The target is glucose-induced degradation protein 8-A homolog from Danio rerio.

Target sequence: MSYSEKPEDITKEEWMDKLNNVHIQRADMNRLIMNYLVTEGFKEAAEKFRMESGIEPNVDLDSLDERIKIREMVLKGQIQEAIALINSLHPELLDTNRYLYFHLQQQHLIELIRLRETEAALEFAQSQLAEQGEESRECLTEMERTLALLAFDNPEESPFGDLLNMMQRQKVWSEVNQAVLDYENRESTPKLAKLLKLLLWAQNELDQKKVKYSRMTDLSKGTIEDPK

Starting minibinder sequence: SIKEYIYYIIMAIIYFYKLAKEMRKNYGAEYDKGILKLVAEVYGKEIPDIPREELKKFYDKYLKNQ

The two are predicted to dock like this:
Amino acid sequence: MSYSEKPEDITKEEWMDKLNNVHIQRADMNRLIMNYLVTEGFKEAAEKFRMESGIEPNVDLDSLDERIKIREMVLKGQIQEAIALINSLHPELLDTNRYLYFHLQQQHLIELIRLRETEAALEFAQSQLAEQGEESRECLTEMERTLALLAFDNPEESPFGDLLNMMQRQKVWSEVNQAVLDYENRESTPKLAKLLKLLLWAQNELDQKKVKYSRMTDLSKGTIEDPK
Amino acid sequence: SIKEYIYYIIMAIIYFYKLAKEMRKNYGAEYDKGILKLVAEVYGKEIPDIPREELKKFYDKYLKNQ
């Protein structure tokens, strides 16, 4: 009862009026998009967007080339090649970021399993458990979960089959990209991602305080619902 | 004050909802693809509390001069 008709509740009409009174310039939207493309390393998209929008990036787009090469290697499953290139560019990065190095080694094991190179996968995992598992029980657990794939005739359909998904490669790339940008003292999180985090936090705060407002229930459709 | 705090929270939501509507209007299907990737980037991650000073900085930068 105490929260159902609170003074801070906002009707749909009041909410829509506030929306109409906020103005967002096209150039500001374009700068957010360019920032996203550059931060994620989408060089060709950024070049096309520069031509279409007239927004100049804050960095030389040619400086993205090595990250793009690493991205391609990771997404193709060429993990040992990616490790070699990372070490060539930033010799100390993997030595100082042991969690990233572990995830790259885990991904290499996943790729061996995908190729059905069972003996190589077991030998590689044994070598890595002797060196990496000592640093974290979580790493040991993750490696054992990965090895469990070998117990299945069709690993893709096993309880752990998600490790063989393209999404898993994308997750590893995201971690690599963030670590490389952090090592270079560059912003690793796109501004659009920061804004989305702010939105999710703000909605949760209103929900926890039981303030009624008109929520956008599907960001891709933009549908605004009445307060409940 | 608590009313001022809630006001800044509401205006942060309003800003993002307006941004989403305008991006959809201007970019269509490319917006739909982009928003799904952004959701995947933040999915499952912890979101720390936002200090009132950061809410006010956001408001001052993006909303105060409306």

All structures and effects on binding described here are computed predictions, presumably reasonable but never measured.

What happens to binding if we go with R24K? Nothing really; it is predicted to stay roughly as in the starting design. Like arginine, the binder's Lys24 hydrogen-bonds to the backbone of target Ser220, although it loses touch with target Lys221. One long, positive side chain seems to stand in for the other. The starting design remains the best design so far.

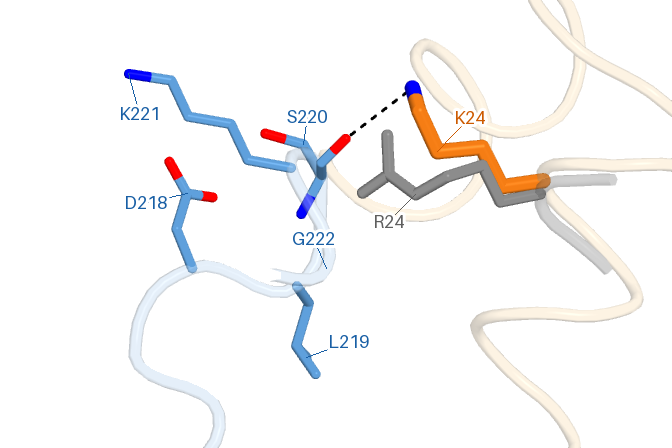
R24K beside target Ser220 and Lys221, with the old side chain in gray, the new one in orange and target residues in blue. Each close-up shows one of several predicted models, with close polar atoms joined by dashes; the description keeps to bonds found in a majority of the models.

May I ask whether Y5M+Y17Q+R24K is bad news for binding? Yes, it is predicted to be very bad news. Beforehand, binder Tyr5 rests against target Lys209, while binder Tyr17 lies among target Trp15, Leu199 and Met216 and hydrogen-bonds to target Gln203. The mutant cannot be placed reliably on the target, so its contacts are unknown. Losing two aromatic rings may remove too much packing, but no single replacement can be blamed, and the mutant is dropped.

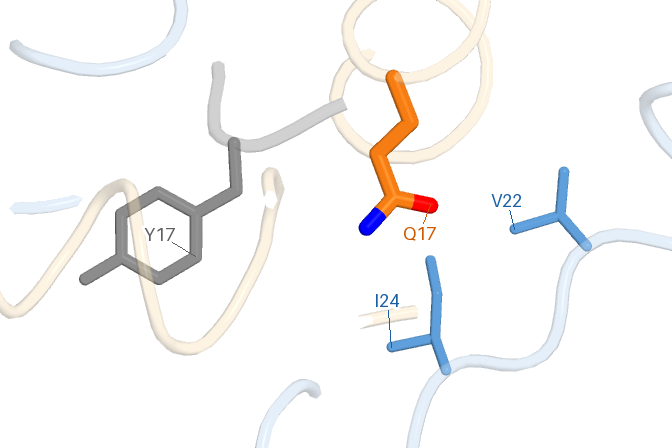
Y17Q near target Val22 and Ile24, with the old binder laid onto the new pose.

What is the expected affinity change for the I2E+Y17Q+K33E mutant? An increase. Binder Ile2 has no steady partner, whereas Glu2 forms a salt bridge with target Lys209. Binder Gln17 gives up tyrosine's hydrogen bonds to target Gln203 and the Met216 backbone, and bonds instead to target Trp15 and the Ser214 backbone. Binder position 33 makes no steady contact before or after. The new charge pair and an amide suited to its polar neighbours could both help, though their effects cannot be separated. All three replacements are carried forward in the new best design so far.

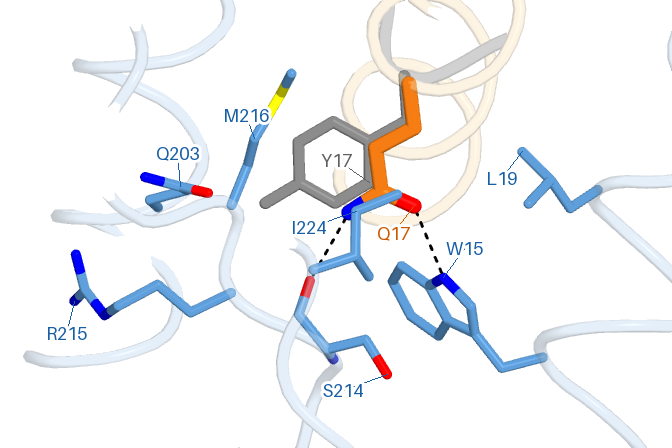
Y17Q among target Trp15, Gln203, Ser214 and Met216.

How would you characterise the impact of Y5R+E22L+R24K on the bound state? The modelled bound state is greatly destabilised. In the best design so far, binder Tyr5 lies against target Trp201 and Lys209, and binder Glu22 against target Ile24 and Met29. The mutant has no trustworthy placement to compare with this. Arginine might be repelled by target Lys209, and both mutants lacking binder Tyr5 fare badly, which suggests that the ring matters without proving it. These replacements are set aside.

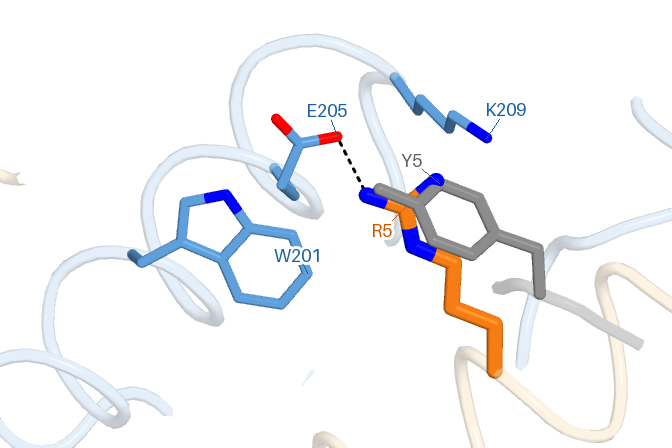
Y5R beside target Trp201, Glu205 and Lys209.

Is M23L+R24K something I'd regret ordering, binding-wise? Not really; predicted binding is about unchanged. Binder Leu23 keeps methionine's contacts with target Met29 and Ile33 but misses target Leu32, and binder Lys24 preserves the hydrogen bond to the target's Ser220 backbone. This greasy patch apparently accepts either hydrophobic side chain. The best design so far stays as it is.

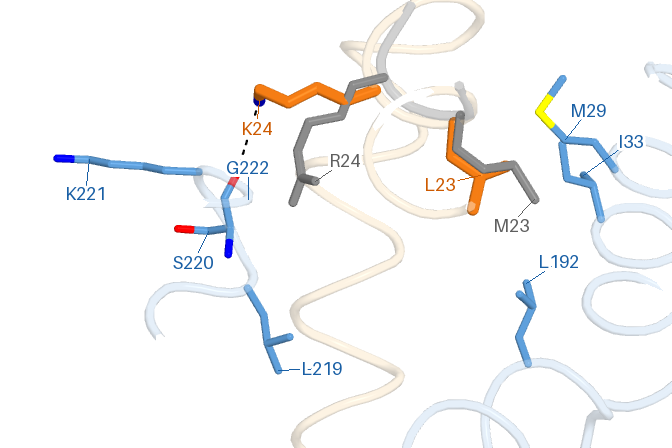
M23L+R24K with target Met29, Ile33, Ser220 and Lys221.

Would I9M+M23L be a step backward for this binder? No, the prediction is more like standing still. Binder Met9 touches target Trp201, Glu205 and Leu206, as isoleucine does, but loses target Ala202. Binder Leu23 again meets target Met29 and Ile33. Both replacements preserve hydrophobic character and approximate size, which probably explains the small effect. Neither is kept.

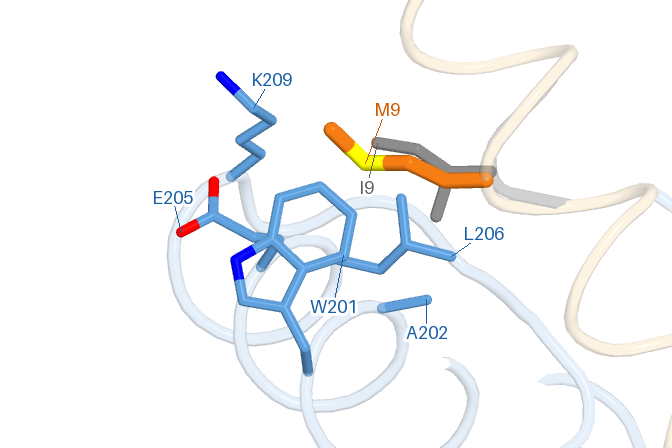
I9M beside target Trp201, Ala202, Glu205 and Leu206.

What happens to binding if we go with R24K+L38H? It is predicted to improve. In the binder's second helix, Leu38 sits against target Tyr36, Leu192 and Ala193. Binder His38 instead hydrogen-bonds to target Tyr36 and Ser174 and touches target Glu40, so its polar ring appears to use partners that leucine cannot. Binder Lys24 has no steady contact in this model. Since R24K alone changes little in the starting design, histidine is the likelier cause, though it is not tested alone. Both replacements join the best design so far.

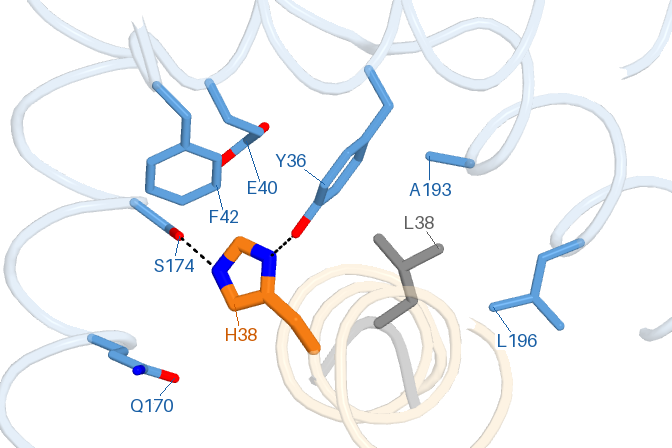
L38H among target Tyr36, Glu40, Phe42 and Ser174.

If you don't mind my asking, is Q17D+E41Q bad news for binding? No, it is predicted to be neither good nor bad. Binder Asp17 retains the hydrogen bond to target Trp15 but loses the one to the target's Ser214 backbone, perhaps because it is shorter. Binder Gln41 stays against target Met167 while giving up glutamate's salt bridge to target Lys171. Neither lost interaction seems essential here. The mutant is not carried forward.

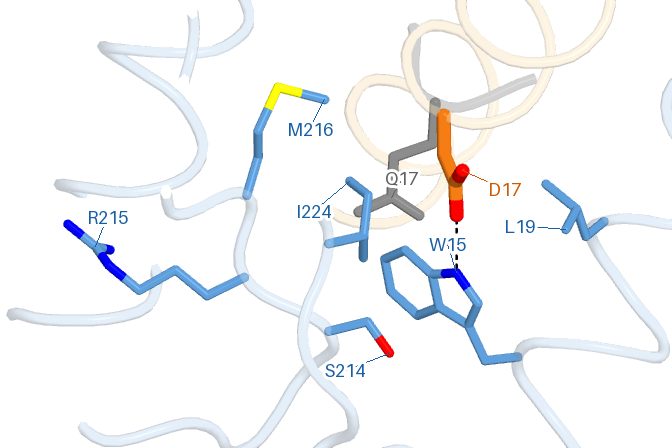
Q17D near target Trp15, Leu19, Ser214 and Ile224.

What is the expected affinity change for the D32I mutant? An increase. Binder Asp32, in the second helix, only grazes target Ser220, and Ile32 only grazes target Ile33, so direct contacts do not explain the gain. Elsewhere, binder Met23 reaches target Leu192 and binder Ile6 reaches target Val211, while other contacts disappear. Removing a charge near a hydrophobic surface may let the helices settle better, but that is an inference. D32I becomes part of the best design so far.

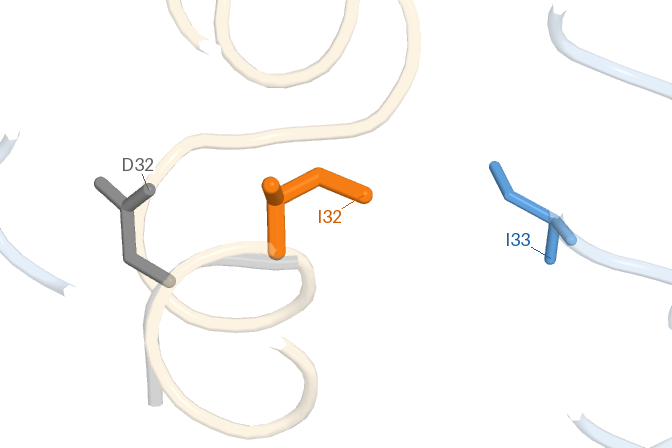
D32I near target Ile33, with the old binder laid onto the new pose.

How would you characterise the impact of I9M+I50N+L55V on the bound state? The computed bound state is essentially unaltered. In the binder's loop, Ile50 covers target Leu198 and Trp201, whereas Asn50 finds no lasting partner. Val55 in the binder's third helix touches both of those residues, where Leu55 touches only the tryptophan, and binder Met9 also stays against that ring. The patch may therefore remain adequately covered. None of the three is kept.

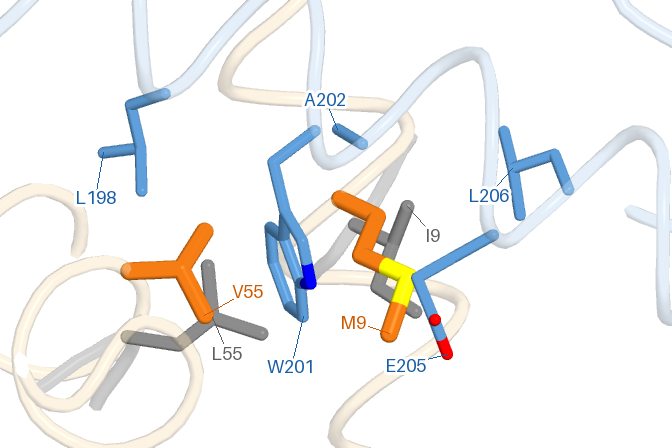
I9M+L55V with target Leu198, Trp201, Glu205 and Leu206.

Would I regret ordering I9M on its own, binding-wise? Not really; binding is expected to stay about the same. Binder Met9 keeps isoleucine's contacts with target Trp201 and Leu206 and trades target Ala202 for Glu205. This fits the other I9M mutants and suggests that the site takes a flexible hydrophobic chain as readily as a branched one. The binder keeps Ile9.

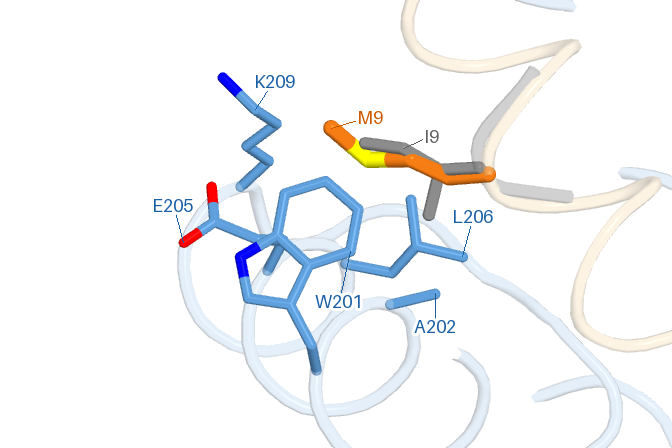
I9M with target Trp201, Ala202, Glu205 and Leu206.

Would K18R+D49N be a step backward for this binder? No, in the prediction it holds its ground. Binder Arg18 lies along target Leu19, Val22 and Ile24 as lysine does, keeping the hydrogen bond to the target backbone at Val22 but not at Leu19. Binder Asn49 removes a negative charge near target Glu205, yet loses aspartate's hydrogen bond to target Trp201. Reduced repulsion and lost bonds may cancel out. Neither replacement is adopted.

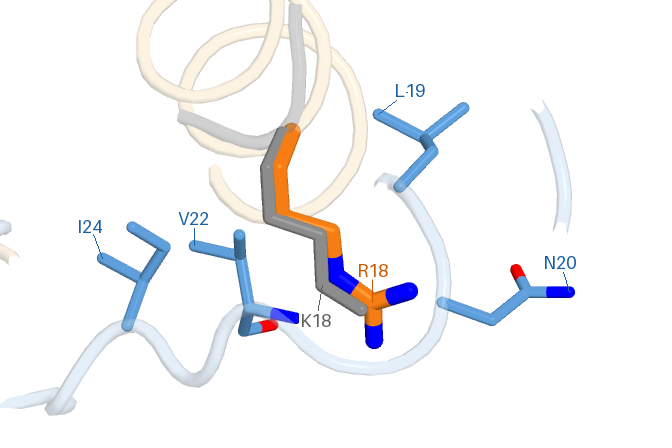
K18R beside target Leu19, Asn20, Val22 and Ile24.

What happens to binding if we go with K24M? Very little, according to the prediction. In the best design so far, binder Lys24 hydrogen-bonds to the backbone of target Ser220 and Lys221. Methionine's side chain cannot make these bonds, although it still leans on target Lys221. The bonds therefore seem to add little, perhaps because water satisfies that loop equally well. The binder keeps Lys24.

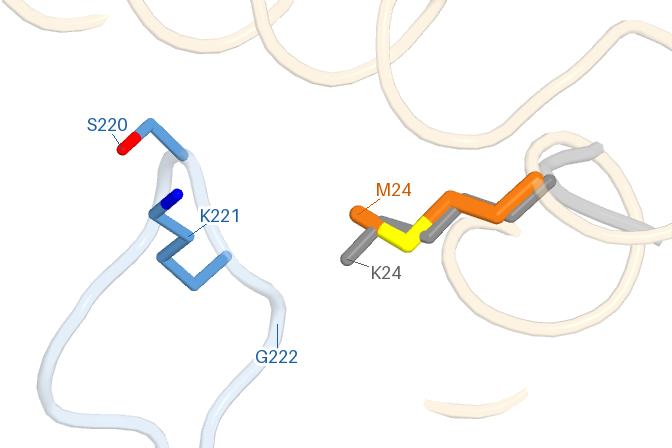
K24M next to target Ser220, Lys221 and Gly222.

May I ask whether I13F+Y27L+L63I is bad news for binding? Yes, predicted binding is far worse. Binder Ile13 nestles among target Trp15, Leu199, Ala202 and Leu206. The bulkier Phe13 loses the last two and reaches target Ser214 and Arg215 instead. Binder Tyr27 hydrogen-bonds to target Asn30 and touches target Arg26, Met29, Ile33 and Phe49, of which Leu27 keeps only Ile33. Binder Ile63 loses leucine's contact with target Val22. A poorer fit, lost hydrogen bonds and reduced packing could each contribute, and the mutant is dropped.

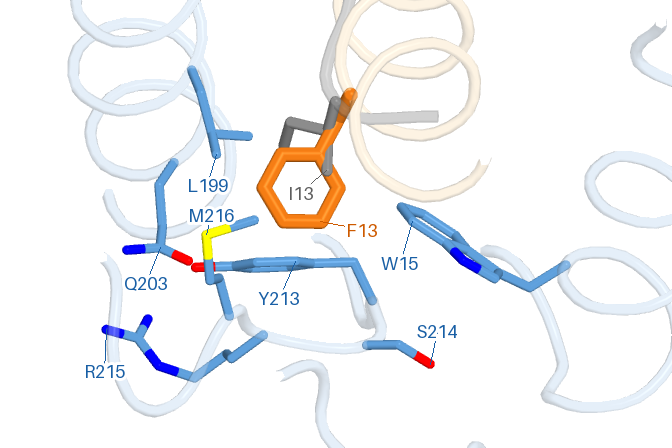
I13F among target Trp15, Leu199, Gln203 and Tyr213.

What is the expected affinity change for the M23L+V42N+I50N mutant? None to speak of. Binder Leu23 holds on to target Met29 and Ile33 but not Leu192. The asparagines give up the contacts of binder Val42 with target Ser174 and of binder Ile50 with target Leu198 and Trp201. These may be dispensable, or offset by gains such as a hydrogen bond from binder Tyr5 to target Glu205. The best design so far is retained.

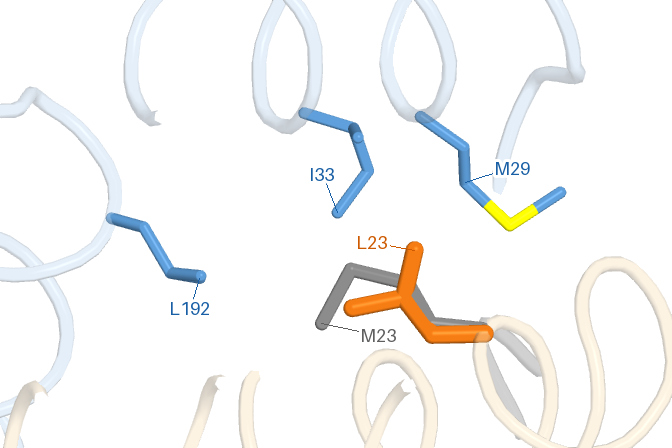
M23L beside target Met29, Ile33 and Leu192.

How would you characterise the impact of E22L+I50N on the bound state? The modelled bound state is slightly destabilised. Binder Leu22 touches target Ile24 and Met29 just as glutamate does, while binder Asn50 again lets go of target Leu198 and Trp201. That lost packing could cost a little, but the other I50N mutants hold level, so the contacts do not settle the cause. The pair is set aside.

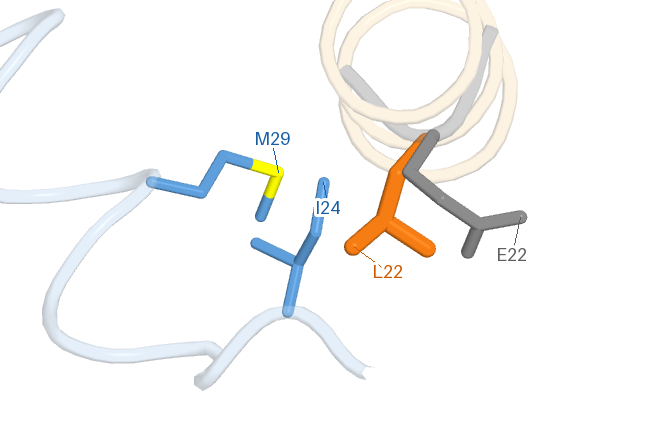
E22L next to target Ile24 and Met29.

Is E22L+N26E+V42N something I'd regret ordering, binding-wise? Not really; computed binding hardly moves. Binder Glu26 turns asparagine's hydrogen bond with target Arg26 into a salt bridge, while binder Leu22 loses target Met29 and binder Asn42 loses target Ser174. The charge pair may balance the lost packing, or each change may simply be small. The mutant is not kept.

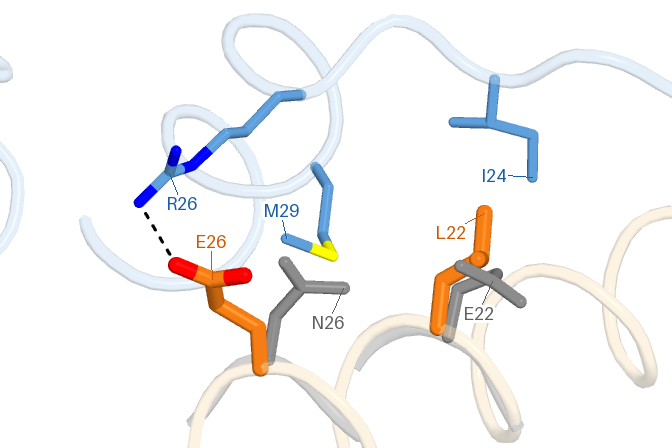
E22L+N26E with target Ile24, Arg26 and Met29.

The best design overall carries I2E+Y17Q+R24K+D32I+K33E+L38H. It is predicted to bind far better than the starting design, and its interface is modelled with confidence.

Final sequence: SEKEYIYYIIMAIIYFQKLAKEMKKNYGAEYIEGILKHVAEVYGKEIPDIPREELKKFYDKYLKNQ

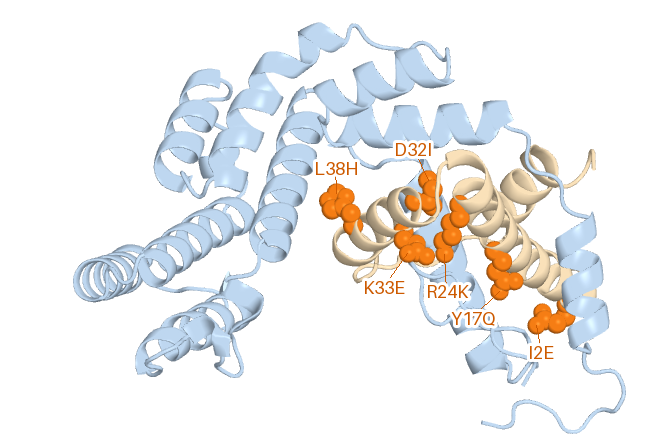
The whole final complex, with the target in pale blue, the binder in pale orange and the side chains that differ from the start as orange spheres.

For this target, the predictions favour a hydrophobic face along the binder's first helix. Binder Tyr5, Ile9, Ile13 and Phe16 cover the target helix running from Leu195 to Lys209, with target Trp15 alongside. Farther on, binder Met23 and Tyr27 meet target Met29 and Ile33, and the tyrosine also hydrogen-bonds to target Asn30. Medium-sized hydrophobic side chains suit binder positions 9 and 23, with some freedom of shape.

Around that face, the favoured designs pair polar side chains with specific partners: binder Glu2 with target Lys209, a hydrogen-bonding residue at binder position 17 with target Trp15, and binder His38 with target Tyr36 and Ser174. Each of these arrives with other replacements, so only the preference for isoleucine over aspartate at binder position 32 is shown in isolation. Binder positions 24 and 42 appear tolerant. The predictions argue against combinations that remove binder Tyr5, or that enlarge binder Ile13 while replacing Tyr27 and Leu63, although the share of each replacement in those losses remains unknown.